Designing a minibinder against a Rho termination factor N-terminal domain-containing protein

A proline set among acidic loop residues is the landmark of this site, which also takes in a glutamate-rich helix and neighbouring strands. The target is a Rho termination factor N-terminal domain-containing protein from Bacillota, possibly just one domain of it. All structures and binding outcomes here come from computational prediction, and none has been measured in an assay.

Target sequence: MKGNLDTKQLESMKKADLQALARELGVSDEGTIKEIAARCAAVEVDVPDESELTEEDKELAREAEAEQAKQEKRQQENKPGEGKARVKVLERYLDKRLNQIKEPGEVFITDKERAEVLAGKELVKIVE

Starting binder, 83 residues: GKPINFYIEVVFLGKKISPKFRKLARLIARQIARRLNKRKTRRAGRRAARLVRRRFKKYKGVRVNLYFYDDDGDYDKNFPKIV

Here is the predicted structure of the unmutated complex.
Amino acid sequence: MKGNLDTKQLESMKKADLQALARELGVSDEGTIKEIAARCAAVEVDVPDESELTEEDKELAREAEAEQAKQEKRQQENKPGEGKARVKVLERYLDKRLNQIKEPGEVFITDKERAEVLAGKELVKIVE
Amino acid sequence: GKPINFYIEVVFLGKKISPKFRKLARLIARQIARRLNKRKTRRAGRRAARLVRRRFKKYKGVRVNLYFYDDDGDYDKNFPKIV
């Protein structure tokens, strides 16, 4: 399926990175970030999907999922505190325990103690 | 030196990329990173990022970001924003 790149994401790139992308796409790398991004967004590209993944790719994904599940079990067992809290992410941060980047607006459930630590740093908001 | 962890983020700049594909790509990058993070060195992080870039090389508008972080605390917010 053909599609286009997202202008908003392109405008957030460093100019040098955007210029390299422009050259890869076969468009001019001259001008402002906004002008370069507009040219890049006009190029139709192939949209990837899961049907293009190899058996090795699928195996890698399964292994990653299994390891994450093991990590989540160990986290719960190592923090026997009662109660869970639902949190909403306020700022983009790297969660060292989950080895994941959390984005603003994302909602997840975690231990109450951990939720309070993250909320105290204004990274999340505890929600009901 | 001091051991260092790394995280590899794969960003697809396209509008019409399914959430399922984005999740699978993220998992693939995590597994490649995990396999290479045994020595916890900056060199291992750079090698993992190169392997991930190579794996998604056929797609235009793919960015592979490499982040380093230490084991101090539960979070890090001093890293580059996603483009």

Substitutions are always in the binder. Each variant is built on, and compared with, the best design so far, called the template.

Should I prioritize Y59W when choosing which binders to make?

Result: Yes, predicted binding rises. In a binder loop, Y59 rests against target P48 and E52 and hydrogen bonds to E52. Tryptophan keeps these contacts and also reaches target D46, so its broader ring probably covers the proline loop better. Y59W joins the template.

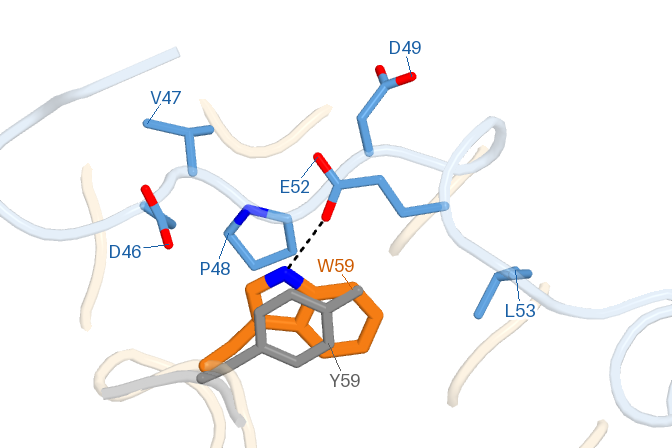
Y59W beside target D46, P48 and E52, with the old side chain gray, the new one orange and target residues blue. These views use one predicted model apiece and draw its polar contacts as dashes; the text goes by what most predictions agree on, which may be fewer bonds.

Would swapping the template for the R30Y variant improve predicted binding?

Result: Yes, a predicted improvement. R30, on the binder's first helix, hydrogen bonds to target Q68. Tyrosine instead lies against target A64, E67, Q68 and N99, while binder R34 gains a salt bridge to target E67. A ring spanning helix and strand seems to suit this spot better than a flexible charged chain. R30Y is carried forward.

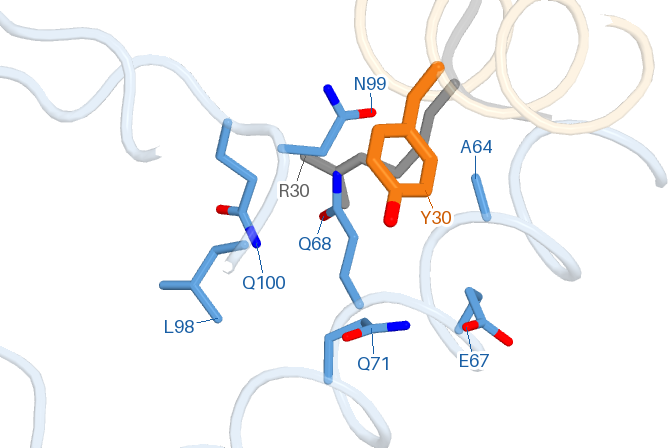
R30Y with target A64, E67, Q68 and N99.

Does F21D/I28M leave predicted binding unchanged?

Result: No, it drops sharply. Both positions are on the first helix. F21 covers target P48, D49 and L53, whereas aspartate loses P48 and L53 and brings its negative charge near target E50. Methionine keeps target D57 but gives up I28's contacts with L53 and L60. Lost hydrophobic contact and repulsion are likely causes, though the substitutions' shares cannot be separated. The template stays.

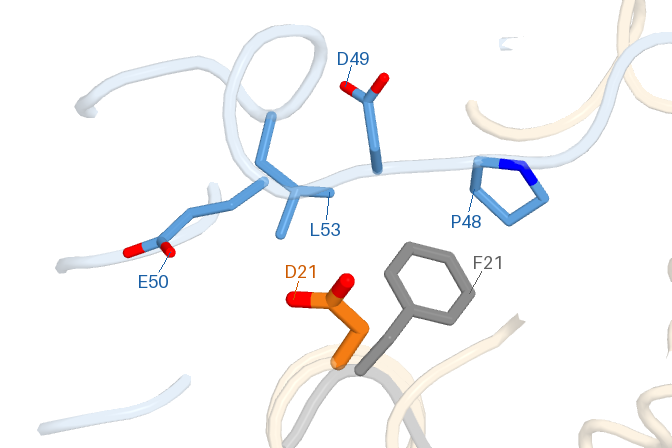
F21D with target P48, D49, E50 and L53.

How does K60Q affect predicted binding?

Result: It is neutral. Binder loop residue K60 touches target L25 and V45. Glutamine loses L25 but hydrogen bonds to the target's D46 backbone, apparently an even trade. It is not adopted.

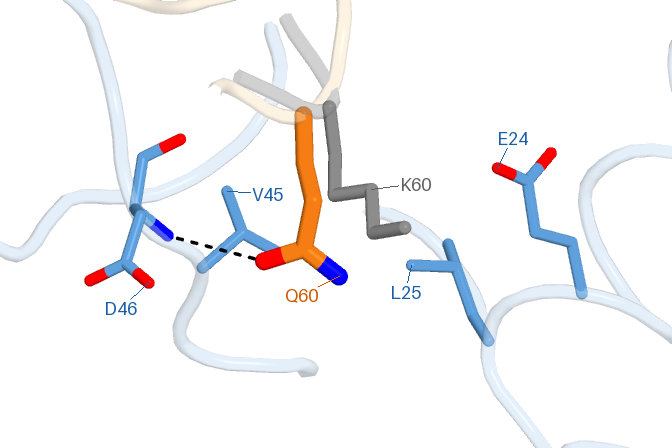
K60Q with target L25, V45 and D46.

Should I prioritize K77H?

Result: No particular reason, as predicted binding holds level. This loop position trades a salt bridge with target E91 for contact with Y93, while staying against L123. Lysine remains.

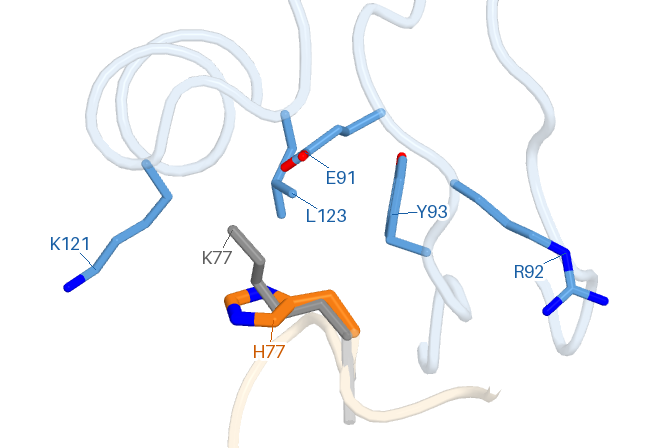
K77H with target E91, Y93 and L123.

Would swapping the template for the L27W variant improve predicted binding?

Result: No, a predicted setback. On the first helix, L27 fits against target A61, A64 and E65. Tryptophan adds Q68, but binder Y30 loses its hold on target E67 and Q68. The larger ring may crowd its neighbour, and leucine is kept.

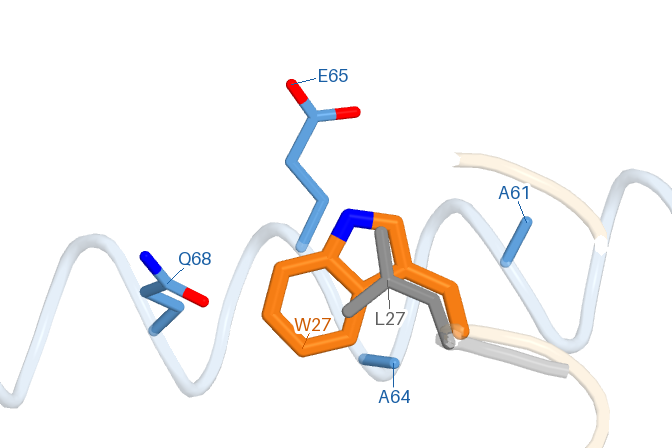
L27W with target A61, A64, E65 and Q68.

Does K20N leave predicted binding unchanged?

Result: Yes, essentially. Near the start of the first helix, a salt bridge to target E50 becomes a hydrogen bond, suggesting that a neutral polar partner suffices. The template keeps K20.

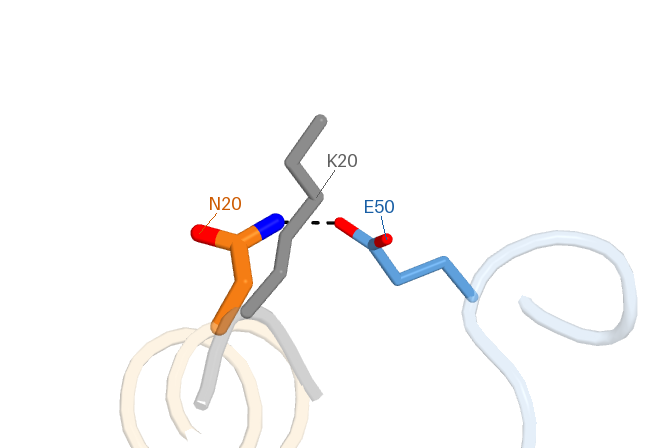
K20N with target E50.

What is the predicted effect of L24Q?

Result: Neutral, with binding about the same. Leucine and glutamine both reach target L53 from the first helix, so this contact seems to tolerate a polar tip. Leucine stays.

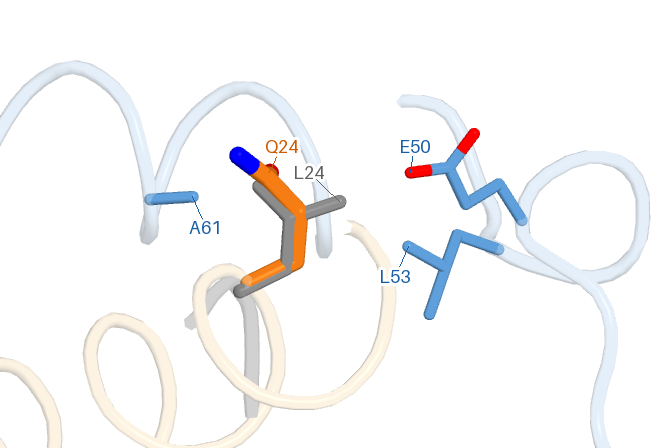
L24Q with target E50, L53 and A61.

Should I prioritize K60W?

Result: No, predicted binding falls. Tryptophan adds target L21, E24 and the D46 backbone to lysine's contacts with L25 and V45. However, binder I28 parts from target L53, and binder K58 loses its salt bridge to target E52. Since the slimmer glutamine is tolerated, bulk here may unseat other parts of the interface. The variant is dropped.

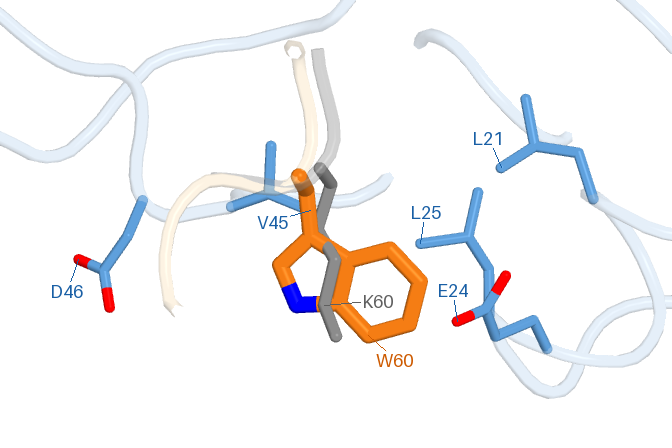
K60W with target L21, E24, L25, V45 and D46.

Would swapping the template for the F79W variant improve predicted binding?

Result: No, a lateral change in the prediction. In the binder's final loop, either ring lies on target R92, L94 and I101, and tryptophan loses Y93. The extra size brings no evident benefit, so F79 stays.

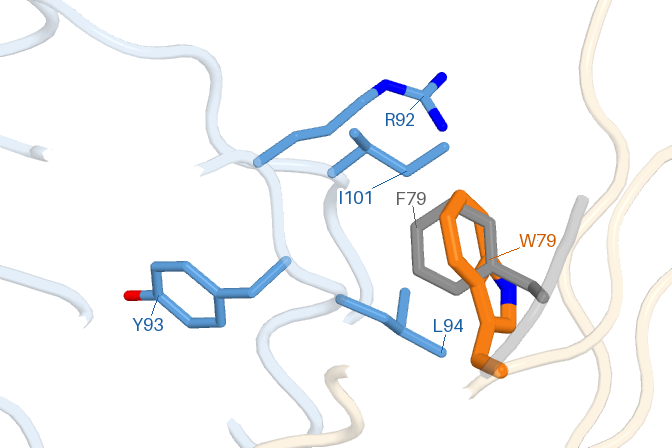
F79W with target R92, Y93, L94 and I101.

Does W59Y/K60W leave predicted binding unchanged?

Result: No, it falls a long way. Tyrosine at 59 gives up target D46, W60 touches only target L21 and L25, and binder I28 again leaves target L53. The loss exceeds that of K60W alone, which fits the earlier preference for tryptophan at 59. Neither substitution is kept.

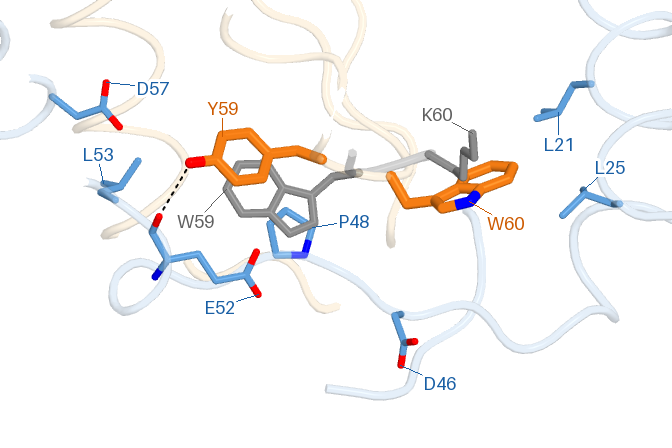
W59Y/K60W with target L21, L25, D46, P48 and E52.

How does K58Y/I82D affect predicted binding?

Result: It is neutral. Loop residue 58 exchanges its salt bridge with target E52 for a glancing contact with D46. Position 82, in the tail, has no lasting target contact in either form. The bridge looks dispensable, and the template stands.

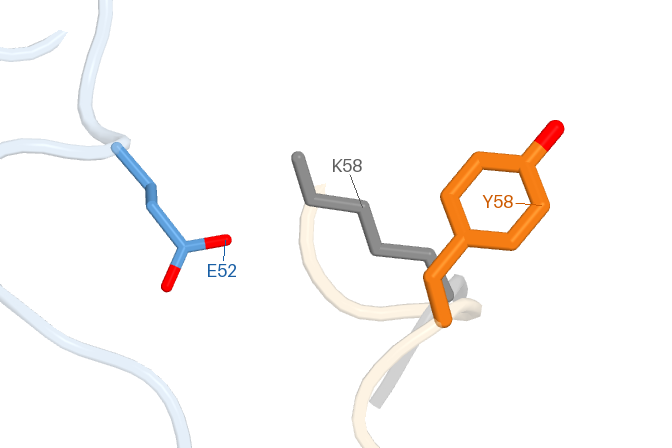
K58Y with target E52.

Should I prioritize K23Y?

Result: No particular reason, since predicted binding is similar. On the first helix, tyrosine leans on target E65 and hydrogen bonds to it, plausibly making up for lysine's salt bridge. K23 is retained.

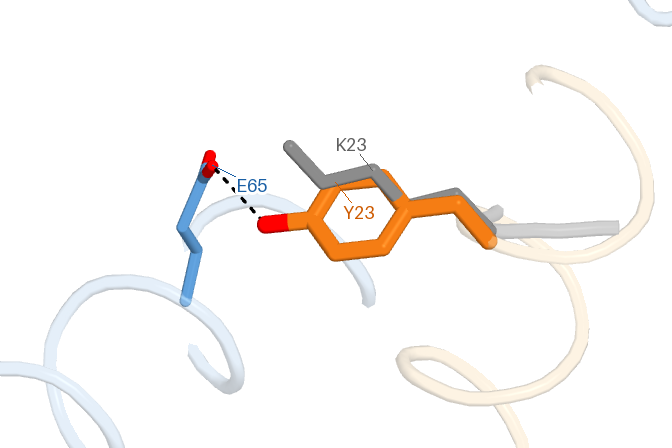
K23Y with target E65.

Would swapping the template for the F12Y variant improve predicted binding?

Result: No, the predicted move is sideways. This residue on the binder's first strand gains contact with target P48 and loses a backbone hydrogen bond to Q9, which binder G14 now makes. The shifts seem to balance, and F12 remains.

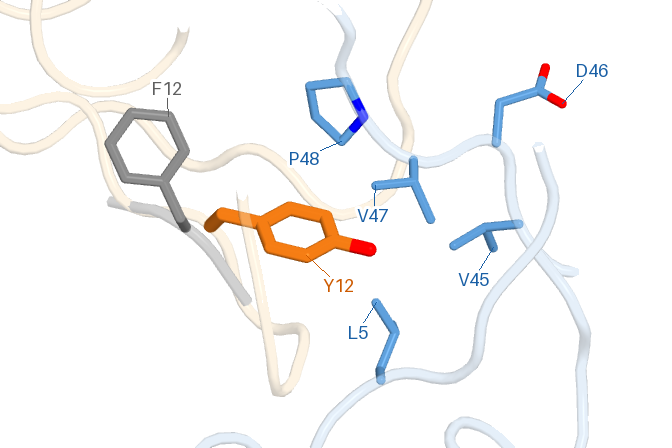
F12Y with target V45, D46, V47 and P48.

Does Q31E/I32K leave predicted binding unchanged?

Result: Yes, roughly. On the first helix, residue 31 still touches target L60, E63 and A64, but its hydrogen bond to E63 gives way to like charges sitting close together. Residue 32 still touches target L60. The contacts do not explain why the repulsion goes unpenalized. The pair is not adopted.

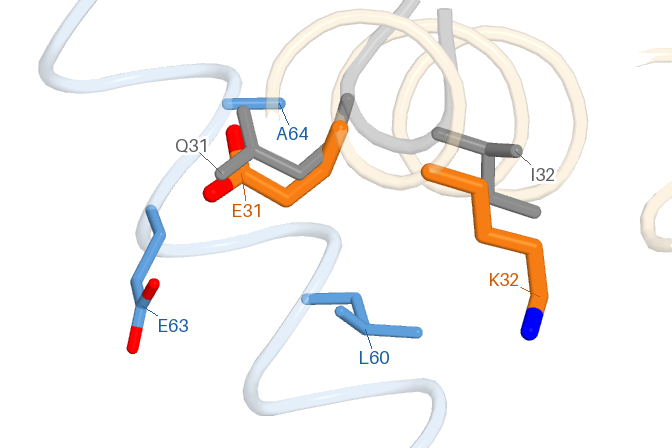
Q31E/I32K with target L60, E63 and A64.

What is the predicted effect of K15Y/Q31R?

Result: Favourable, with better predicted binding. Loop residue K15 touches target D6 and bonds to the N4 backbone. Tyrosine instead settles among target L5, V45, V47 and P48, with hydrogen bonds to Q9 and the D46 backbone. Arginine at 31 replaces a hydrogen bond to target E63 with salt bridges to E63 and E67. Both hydrophobic burial and charge pairing could help, and neither substitution is tested alone. Both enter the template.

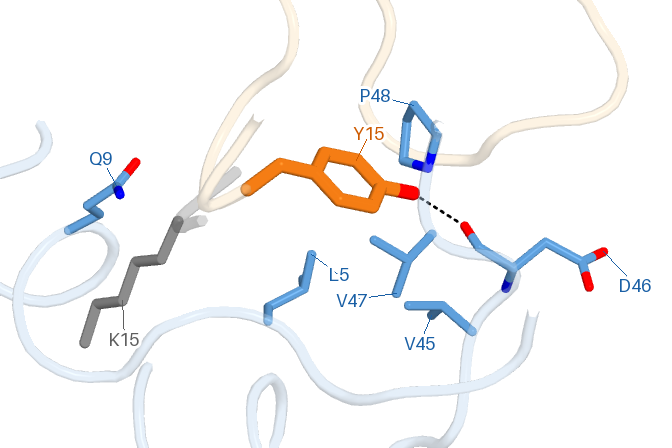
K15Y with target L5, Q9, V45, D46, V47 and P48, the old binder laid onto the new pose.

Should I prioritize R55E?

Result: No particular reason, as predicted binding hardly moves. From the second helix, R55 touches target L60 and forms salt bridges with E56 and D57. Glutamate loses these and sits near the like-charged D57, so the contacts leave this tolerance unexplained. R55 stays.

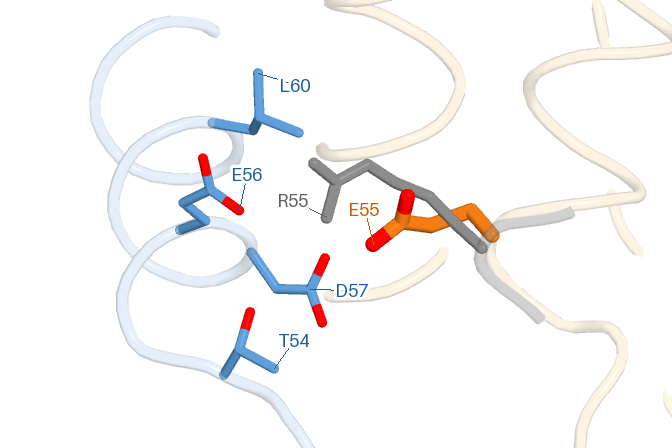
R55E with target E56, D57 and L60.

The best design overall carries K15Y/R30Y/Q31R/Y59W. It is predicted to bind far better than the starting binder, with a confidently modelled interface.

Final sequence: GKPINFYIEVVFLGYKISPKFRKLARLIAYRIARRLNKRKTRRAGRRAARLVRRRFKKWKGVRVNLYFYDDDGDYDKNFPKIV

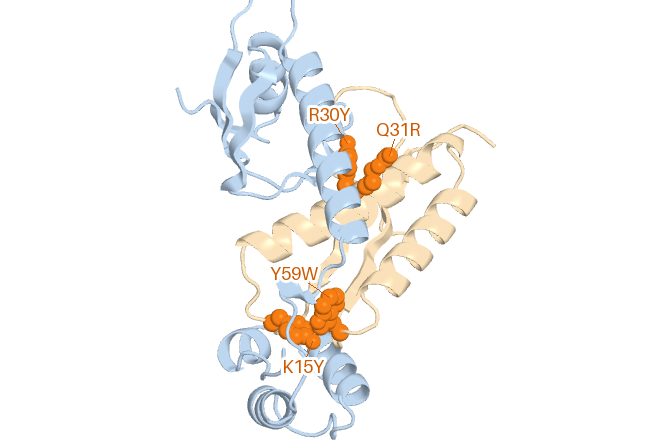
The final complex, with the target pale blue, the binder pale orange and side chains that differ from the start as orange spheres.

What does this target want from a binder? The predictions favor aromatic cover around target P48, especially tryptophan at binder position 59, alongside F21 and Y15. Along the target's acidic helix, they favor tyrosine at 30 and compact hydrophobic residues at 27 and 28, with R31 facing E63 and E67. Support for Y15 and R31 is joint, as is that for F21 and I28. Binder Y7, Y67, Y69, Y75 and F79 cover the target's strand region in the model, though among them only position 79 is varied.

The predictions argue against tryptophan at 27 or 60, where added contacts come with losses elsewhere, and against F21D/I28M. The salt bridges from binder positions 20, 23, 55, 58 and 77 appear replaceable, so well-fitted rings and hydrophobic contacts look like the higher priority.